Questions and answers on a nanobody against a bacterial HD/PDEase domain protein

Q: What is the target, and what is the starting binder?
A: The target is an HD/PDEase domain-containing protein from Bacteria, and the sequence shown may be one domain of it. The binder is a nanobody of 120 residues. Both chains are numbered sequentially from the first residue shown, so the nanobody numbers do not follow an antibody scheme.

Target sequence: MNDLEALKNLVLAPYIIKATALIAVDRKVGGNQFRHSFSTLGILLDYKFFNDSILLKASLLHDFLEDLPDADVDEIRWIDHESKQVVELVLEVTKRKDETKSQYLERVLNSGSRNALILKCADRISNLTDLHRDTHTEQKISDYLDQTEKYVIPMAQKVNKDMVIELTDLVAKRREISKMMEDDKSGEKGHRNTI
Starting binder sequence: QVQLVESGGGLVQPGGSLRLSCAASGFTLSDVVSSWVRQAPGEGFEWVSSINPDGRTQDGDSAKGRFTTSRDDAKNTLYLQMSNLQPEDTGVYYCATIEWFSVRDFRVSWGQGTQVTVSS

The two are predicted to dock like this:
Amino acid sequence: MNDLEALKNLVLAPYIIKATALIAVDRKVGGNQFRHSFSTLGILLDYKFFNDSILLKASLLHDFLEDLPDADVDEIRWIDHESKQVVELVLEVTKRKDETKSQYLERVLNSGSRNALILKCADRISNLTDLHRDTHTEQKISDYLDQTEKYVIPMAQKVNKDMVIELTDLVAKRREISKMMEDDKSGEKGHRNTI
Amino acid sequence: QVQLVESGGGLVQPGGSLRLSCAASGFTLSDVVSSWVRQAPGEGFEWVSSINPDGRTQDGDSAKGRFTTSRDDAKNTLYLQMSNLQPEDTGVYYCATIEWFSVRDFRVSWGQGTQVTVSS
């Protein structure tokens, strides 16, 4: 089956509507997570996962339970005949309330299904691409890059060599930007001290 | 301009019937998967049914045996025939489509919905 024919037969609109309409009803002010879901879907399509309907459907809802604290699993369990498998995959990539970030990433790396690994890699690529707009501290950005190297690149090594390349390139580029900013601060600080 | 307009909702007693319509303009419904989706008051969205370009339908659990999805290609209109309606079928009913132009280029469309109210 060619790639476009696979997509034309995929019942995807209900998942898109769930992602959009729930955000619009519950979170009129929370737009970035919706765009991220589409970015994650787009990355999976760029990596040619056209025939993996559960993976593509899960990408649209992968942050649903994490980002909507009042959301119920039942809101996504009954979307279609595949939605139970979609929920299982979404739960694999959803951080549990009693987990640290490291415990979560270690669980996905060591116990995640192949599709959970792929989905987490695509999710991370999307976030790294947008990292320049992130308002978190330099320390939190550095921690995010360290987590990517420690956990997510090894996930990619298990499932897709091209994702390893892209994740590695994104991390290296973001570290170069951080190093440039530190060098600029040191020069400015030293310049001020020699007045 | 792409547009989907739902109609045919209304107030009905339990056990009653309604036929919903979704008129499409700006694209051809027989080229896409079309879906009916509903939202009950205070609830999330629930998929009702879908129809493929070739006319095959898939039904959600709540629709099986009671609702029939069809498409009139000459009118470019999607239908939902609902029978034996119950209070839990109350909600806003939307039609939704996704149209693929390439593996990276697509358009999602949905309307503003039509209200169905089932009350005794």
């Amino acid at each position: 089956m060619n790639d476009l024919e696979a997509l034309k037969n995929l019942v995807l609109a209900p998942y898109i509507i769930k992602a959009t309409a729930l955000i619009a009803v519950d979170r009129k002010v929370g737009g970035n997570q919706f765009r991220h879901s589409f970015s994650t879907l787009g990355i999976l399509l760029d990596y040619k996962f056209f025939n993996d309907s559960i993976l593509l459907k899960a990408s649209l809802l992968h942050d649903f339970l994490e980002d909507l604290p009042d959301a119920d699993v039942d809101e996504i369990r009954w979307i279609d005949h595949e939605s139970k498998q979609v929920v299982e995959l979404v739960l694999e990539v959803t951080k549990r309330k009693d987990e640290t970030k490291s415990q979560y990433l270690e669980r996905v790396l060591n116990s995640g299904s192949r599709n959970a690994l792929i989905l987490k890699c695509a999710d991370r690529i999307s976030n790294l691409t947008d990292l320049h707009r992130d308002t978190h501290t330099e320390q939190k950005i550095s921690d995010y890059l360290d987590q990517t190297e420690k956990y997510v690149i090894p996930m990619a090594q298990k499932v897709n060599k091209d994702m390893v390349i892209e994740l590695t390139d994104l991390v290296a580029k973001r570290r170069e930007i951080s190093k440039m900013m530190e060098d600029d601060k040191s020069g400015e600080k030293g310049h001020r001290n020699t007045i | 301009q792409v547009q989907l307009v739902e109609s045919g909702g209304g107030l009905v007693q339990p056990g009653g019937s309604l036929r919903l319509s979704c008129a499409a303009s700006g694209f051809t419904l027989s080229d896409v998967v079309s879906s009916w989706v509903r939202q009950a008051p205070g609830e999330g969205f629930e998929w009702v049914s879908s129809i493929n370009p070739d006319g095959r339908t898939q039904d959600g659990d709540s629709a099986k045996g009671r609702f029939t999805t069809s498409r009139d290609d000459a009118k470019n209109t999607l239908y939902l025939q609902m029978s034996n309606l119950q209070p839990e079928d109350t909600g806003v009913y939307y039609c939704a489509t996704i149209e693929w132009f390439s593996v990276r280029d697509f358009r999602v469309s949905w309307g503003q919905g039509t209200q169905v109210t089932v009350s005794s």

Q: Where does the binder sit?
A: It covers a patch built from target helices (Asp3, Leu4, Leu7, Lys8, Asn9, Ala13, Pro14, Ile17, Leu45, Asp46) and nearby loops (Leu10, Val11, Lys48, Phe50, Trp78, Ile79, Asp80, His81). Much of this surface is greasy, with charged and polar residues around it. In the starting design, binder Val103 lies against Asp3, Leu4, Leu7 and Phe50, while binder Trp100 contacts Leu7, Lys8 and Leu45 and hydrogen-bonds to the backbone of Leu7. Binder Arg104 forms a salt bridge with target Asp46. Framework residues Val37, Phe45 and Trp47 cover the area around Pro14 and Ile17.

Q: How far can these answers be trusted?
A: No binder here has been made or tested; the structures are modelled and the binding effects predicted. Each variant is compared with the incumbent, the best design so far.

1. Q: Ala96 sits in CDR3 of the starting design, the first incumbent, and only grazes target Ile17. Up, down or flat: how does the Ala96Pro variant affect binding?
A: Down, by prediction, and the incumbent stays. The model does not settle on a reliable placement for Pro96, so contacts cannot explain the drop. Proline is rigid, and it may disturb the shape of the loop.

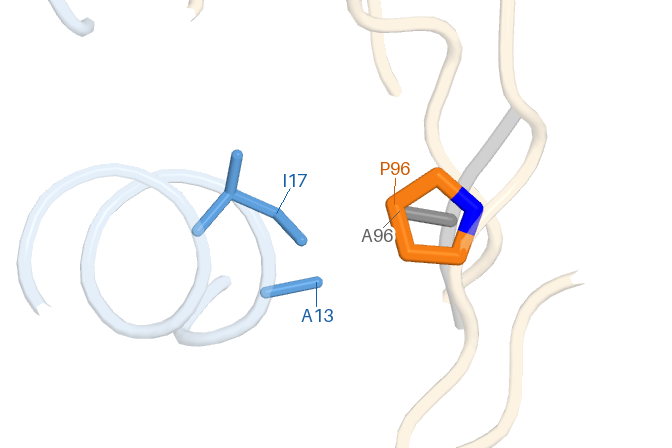
Close-up of Ala96Pro beside target residues Ala13 and Ile17, with the old side chain in gray, the new one in orange and the target's residues in blue. Only one of the repeated predictions is pictured each time, with dashes for its possible hydrogen bonds; only those that persist from model to model count as bonds in the text.

2. Q: Pro53, in CDR2, makes slight contact with target Lys8. Does the Pro53Tyr variant bind the target more tightly than the incumbent?
A: No; binding is predicted to be weaker, and Pro53 is kept. The modelled position of Tyr53 is too uncertain to read contacts from. One plausible reason is size, since tyrosine is much bulkier than proline.

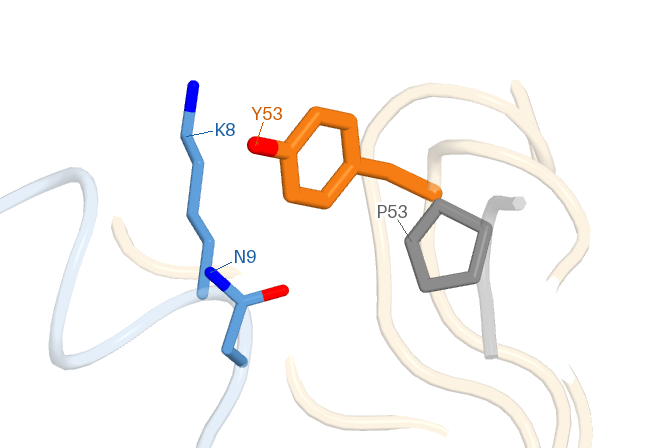
Close-up of Pro53Tyr beside target residues Lys8 and Asn9.

3. Q: This variant makes two swaps at once, Gln58Tyr in CDR2 and Arg104Tyr in CDR3. Gln58 lightly touches target Val11 and His81, while Arg104 holds the salt bridge with target Asp46. Which direction does affinity for the target move?
A: Upward, by prediction, and the double variant becomes the new incumbent. Tyr58 now rests on Val11 and Tyr104 on Phe50, at the cost of the salt bridge. The binder also shifts: Pro53 gains contact with Lys8 and Asn9, and Trp47 trades Ile79 for Ile17, while Phe45 loses Ile17 and its backbone hydrogen bond to Lys18. Added aromatic contact probably helps, but the two swaps came together, so neither can be credited alone.

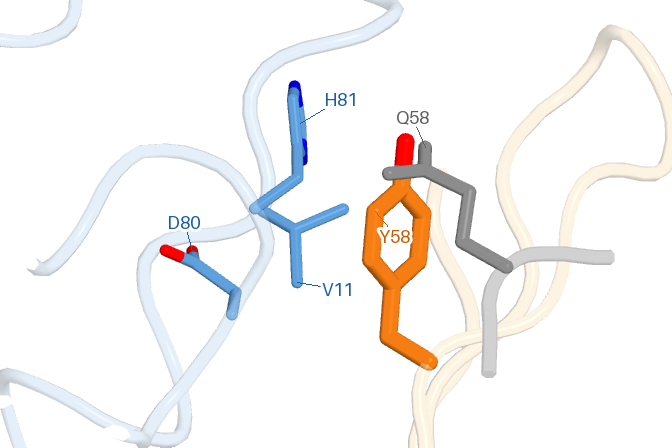
Close-up of Gln58Tyr beside target residues Val11, Asp80 and His81.

4. Q: Tyr58 of the incumbent lies against target Val11. If the Tyr58Leu variant were made, would it lose its grip on the target?
A: Yes, its grip is predicted to loosen by a large margin, so Tyr58 stays. No dependable position emerges for Leu58. Leucine is greasy enough for Val11 but lacks tyrosine's ring and hydroxyl, which suggests that greasiness alone is not enough here.

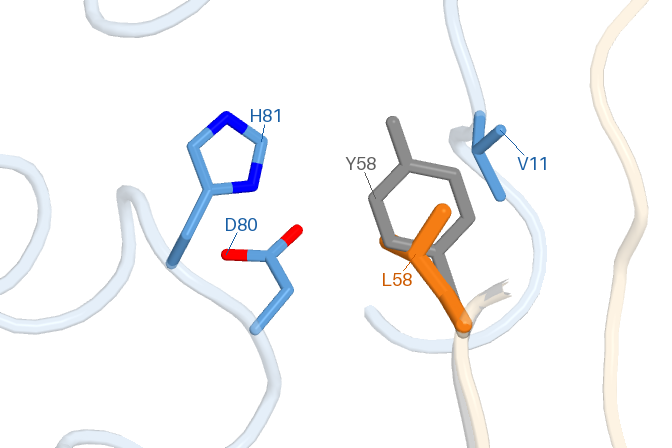
Close-up of Tyr58Leu beside target residues Val11, Asp80 and His81.

5. Q: Ser102, in CDR3, lightly brushes target Leu4. Should Ser102Phe be prioritized when choosing which binders to make?
A: No, deprioritize it; binding is predicted to fall sharply, and the incumbent is unchanged. The model gives no trustworthy placement for Phe102. A likely reason is bulk: phenylalanine is far larger than serine, and there may be no room for it.

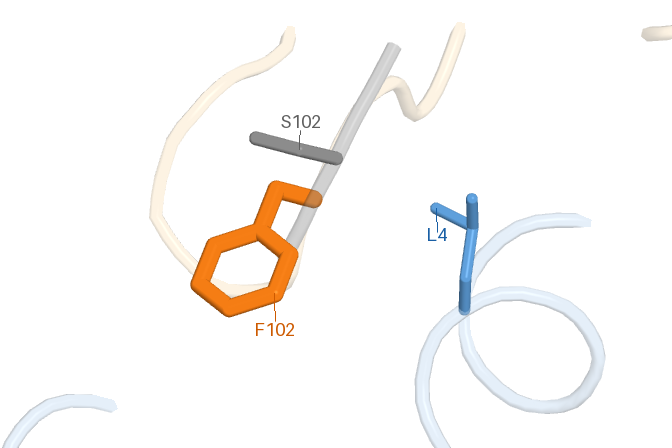
Close-up of Ser102Phe beside target residue Leu4, with the variant laid onto the earlier design's pose.

6. Q: Val103, in CDR3, touches four target residues: Asp3, Leu4, Leu7 and Phe50. Is there reason to worry that Val103Ile might wreck binding?
A: Yes, binding is predicted to worsen greatly, and Val103 is retained. The swap adds only one carbon, yet the model is unsure where Ile103 goes. The fit around this side chain may be tight, though without a clear pose that remains a guess.

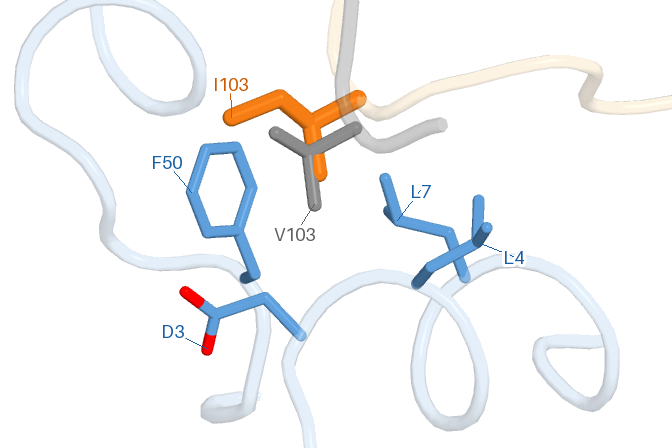
Close-up of Val103Ile beside target residues Asp3, Leu4, Leu7 and Phe50.

7. Q: Back at position 102, Ser102 still only brushes target Leu4. Up, down or flat: what does the Ser102Ile variant do to binding?
A: Down, and far down, by prediction; serine remains in the incumbent. Once more the new side chain has no well-defined place in the model. Isoleucine is greasy like Leu4 but much larger than serine, so crowding is again a plausible cause.

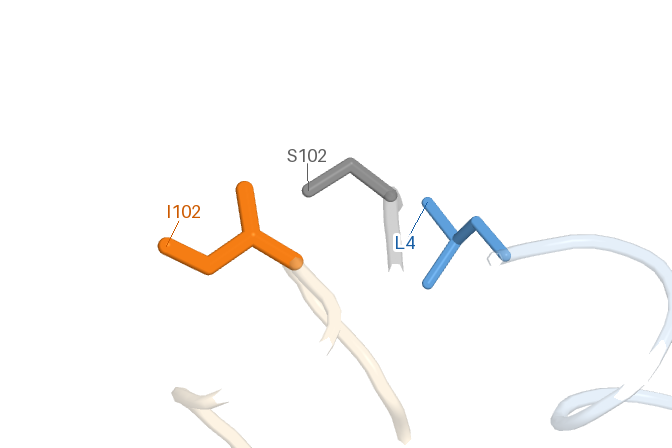
Close-up of Ser102Ile beside target residue Leu4.

8. Q: Ser35, in CDR1, barely reaches target Ala13. Does the Ser35Asp variant bind more tightly than the incumbent?
A: Yes, it is predicted to bind more tightly, and it becomes the new incumbent, now carrying Asp35 with Tyr58 and Tyr104. Asp35 makes firmer contact with Ala13. Aspartate is larger than serine, which may account for the closer contact, but a charged group beside alanine is not an obvious gain, and the contacts leave the improvement only partly explained.

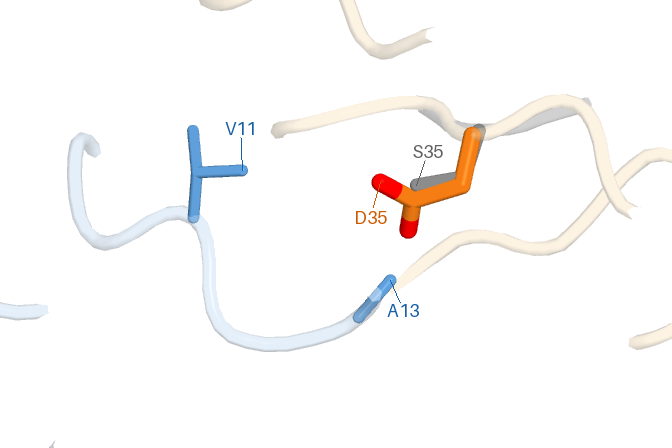
Close-up of Ser35Asp beside target residues Val11 and Ala13.

9. Q: Val103 still touches target Asp3, Leu4, Leu7 and Phe50. Which direction does affinity for the target move with Val103Asp?
A: Downward, by a large predicted margin, so the incumbent holds. Asp103 keeps only Phe50. Elsewhere, Val37 picks up Ile17 as Trp47 lets it go. A negative charge probably suits neither the greasy Leu4 and Leu7 nor the like-charged Asp3.

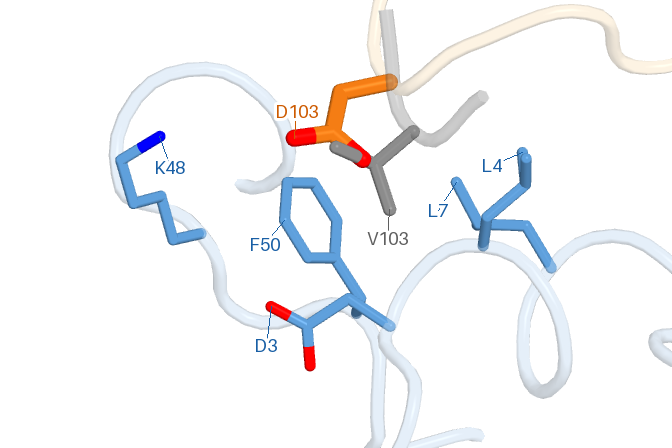
Close-up of Val103Asp beside target residues Asp3, Leu4, Leu7, Lys48 and Phe50.

10. Q: Two swaps are made together here, Ser50Leu in CDR2 and Trp100Tyr in CDR3. Ser50 rests on target Val11, while Trp100 contacts Leu7 and Lys8 and hydrogen-bonds to the backbone of Leu7. If this variant were made, would it lose its grip on the target?
A: Yes, its grip is predicted to loosen greatly, and neither swap is carried forward. Neither new side chain can be placed with confidence. Leucine is larger than serine and tyrosine smaller than tryptophan, so either change could upset the fit; this variant cannot say which one matters.

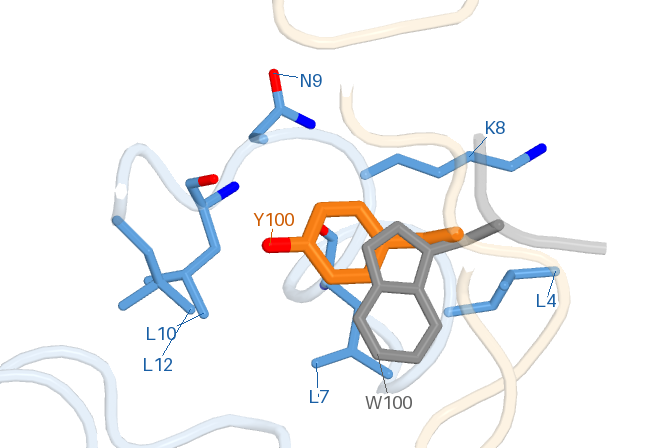
Close-up of Trp100Tyr beside target residues Leu4, Leu7, Lys8, Asn9, Leu10 and Leu12, with the variant laid onto the earlier design's pose.

11. Q: Tyr104, in CDR3, lies against target Phe50. Should Tyr104Gly be prioritized when choosing which binders to make?
A: No, deprioritize it; binding is predicted to fall, and Tyr104 stays. Gly104 has no lasting contact with the target. Glycine has no side chain to offer, so the loss of the aromatic contact with Phe50 is the likely reason.

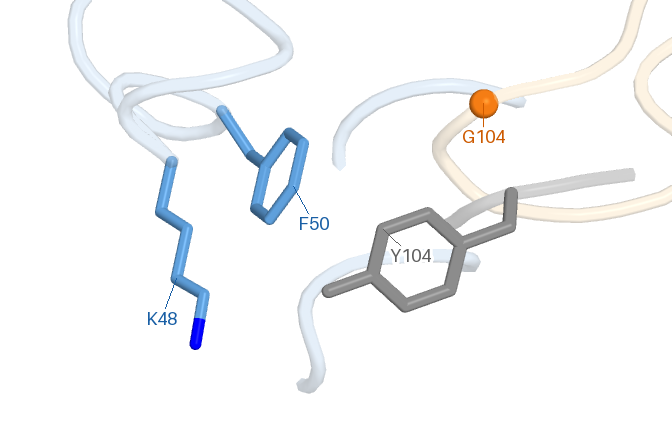
Close-up of Tyr104Gly beside target residues Lys48 and Phe50.

12. Q: Now Trp100Tyr is tried alone. Trp100 contacts target Leu7 and Lys8 and hydrogen-bonds to the backbone of Leu7. Is there reason to worry that this variant might wreck binding?
A: Yes, a severe loss of binding is predicted, and the incumbent keeps Trp100. Tyr100 still touches Leu7 and Lys8, but the hydrogen bond is gone. That loss, together with tyrosine's smaller ring, probably explains the drop. It also shows that this swap is harmful by itself in the model, whatever Ser50Leu contributes.

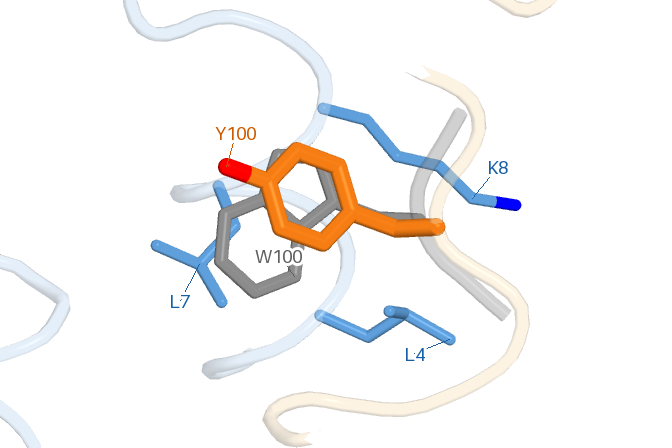
Close-up of Trp100Tyr beside target residues Leu4, Leu7 and Lys8.

13. Q: Asn52, in CDR2, just grazes target Asn9. Up, down or flat: how does the Asn52Leu variant affect binding?
A: Up, by prediction, and Leu52 joins Asp35, Tyr58 and Tyr104 in the new incumbent. Leu52 settles against Val11, a greasy side chain meeting another, which is the likely source of the gain. Tyr58 gives up Val11 and forms a hydrogen bond with His81, and Val37 gains contact with Ile17.

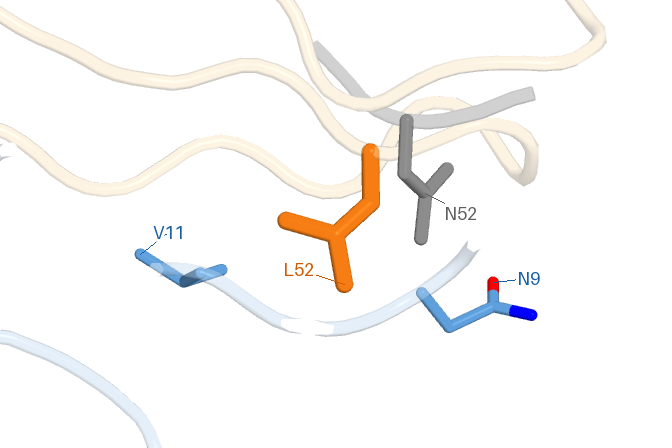
Close-up of Asn52Leu beside target residues Asn9 and Val11.

14. Q: Val103 in the new incumbent still contacts target Asp3, Leu4, Leu7 and Phe50. Does the Val103Leu variant bind more tightly than the incumbent?
A: No, binding is predicted to be essentially unchanged, and valine is kept. Leu103 touches Asp3, Leu4 and Phe50 but no longer Leu7. Both side chains are greasy, which may be why the swap is tolerated.

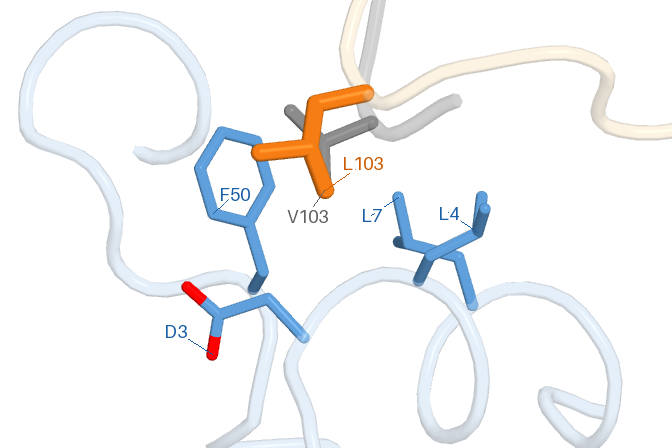
Close-up of Val103Leu beside target residues Asp3, Leu4, Leu7 and Phe50.

15. Q: Arg56, in CDR2, has only a faint contact with target His81. Which direction does affinity for the target move with Arg56Thr?
A: Nowhere, by prediction; it stays put, and so does the incumbent. Thr56 has no stable contact with the target, while Tyr58 regains Val11. Since Arg56 contributes little contact to begin with, there is probably little to lose.

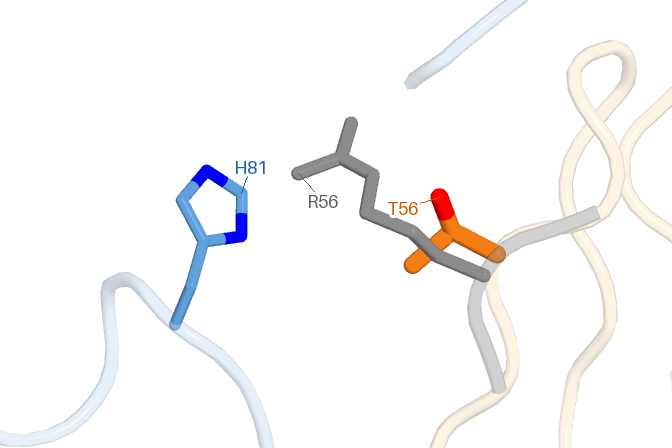
Close-up of Arg56Thr beside target residue His81.

16. Q: Val103Ile is tried again, now with Leu52 and Asp35 in place. Val103 has the same four target neighbors, Asp3, Leu4, Leu7 and Phe50. If this variant were made, would it lose its grip on the target?
A: Yes, its grip is predicted to loosen, and Val103 stays. Ile103 touches the same four residues, so the contacts do not explain the loss. A slightly poorer fit is possible, but the model does not show one directly.

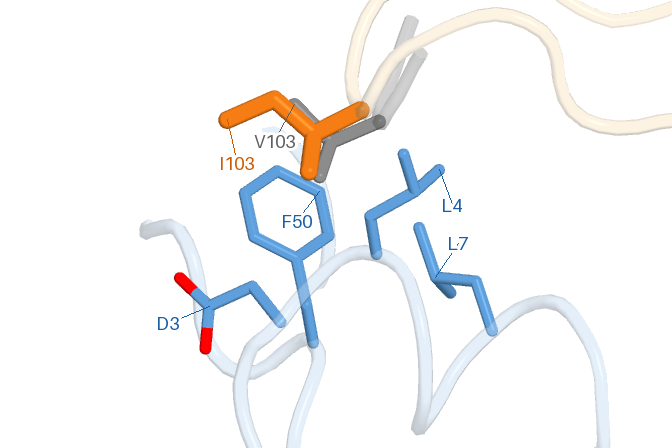
Close-up of Val103Ile beside target residues Asp3, Leu4, Leu7 and Phe50.

17. Q: Trp100Tyr is also repeated on the current incumbent, where Trp100 contacts target Leu7 and Lys8 and hydrogen-bonds to the Leu7 backbone. Should it be prioritized when choosing which binders to make?
A: No, deprioritize it; binding is predicted to fall steeply, and tryptophan remains. Tyr100 keeps Leu7 and Lys8 but again loses the hydrogen bond, the likeliest cause. Other contacts go too: Pro53 leaves Asn9, and Tyr58 leaves Asp80 and its hydrogen bond with His81, though Ser50 gains Val11.

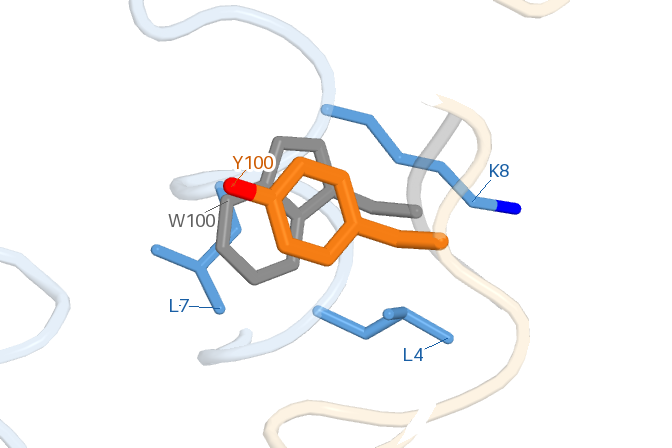
Close-up of Trp100Tyr beside target residues Leu4, Leu7 and Lys8.

18. Q: Asp35Ser restores the original residue at position 35, where Asp35 now lies against target Ala13. Is there reason to worry that it might wreck binding?
A: Yes, binding is predicted to worsen greatly, and Asp35 is kept. Ser35 hardly reaches Ala13. Pro53 also loses Asn9, and Tyr58 loses Asp80 and its hydrogen bond with His81. Serine's smaller size may explain the weaker local contact, but how the change reaches those more distant residues is unclear.

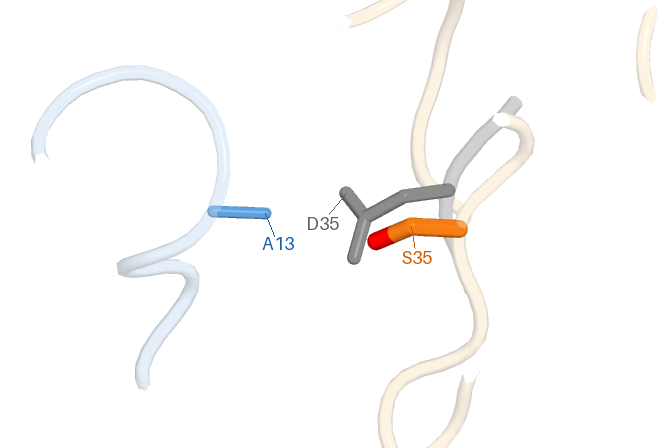
Close-up of Asp35Ser beside target residue Ala13.

Q: Which design is the overall best?
A: It is the incumbent set by Asn52Leu, which carries Ser35Asp, Asn52Leu, Gln58Tyr and Arg104Tyr. It is predicted to bind far better than the starting design, and its modelled interface is confident.

Final binder sequence: QVQLVESGGGLVQPGGSLRLSCAASGFTLSDVVSDWVRQAPGEGFEWVSSILPDGRTYDGDSAKGRFTTSRDDAKNTLYLQMSNLQPEDTGVYYCATIEWFSVYDFRVSWGQGTQVTVSS

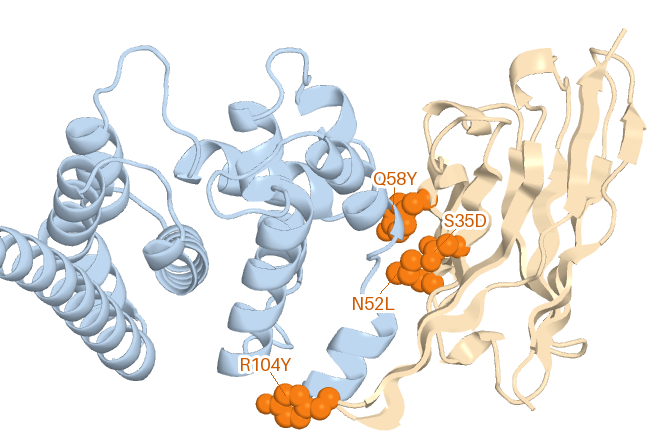
The whole final complex, with the target in pale blue, the binder in pale orange and the side chains that differ from the start as orange spheres.

Q: What does this target want from a binder?
A: The predictions favor a large aromatic anchor in CDR3, a compact greasy residue close by, and well-chosen CDR2 contacts. At position 100, keep tryptophan, which touches Leu7 and Lys8 and hydrogen-bonds to the Leu7 backbone; tyrosine alone is predicted to be much worse in two different incumbents. At 103, valine suits the pocket formed by Asp3, Leu4, Leu7 and Phe50. Leucine is predicted to do about as well, isoleucine worse, and aspartate far worse, so greasiness matters but does not settle the choice.

In CDR2, leucine at 52 suits Val11. Tyrosine at 58 is strongly preferred to leucine, and in the final design it reaches Asp80 and His81. At 104, tyrosine beats glycine through its contact with Phe50; its advantage over the original arginine is less certain, because that swap came together with Gln58Tyr. Aspartate at 35 is favored over serine in both directions tested, although its contact with Ala13 only partly explains why.

The predictions also advise against bulky greasy residues at 102, proline at 96 and tyrosine at 53. Position 56 looks tolerant, at least of threonine. Val33, Val37 and Trp47 also line the final interface, but no variant tests them, so keeping them is the cautious choice rather than a demonstrated need.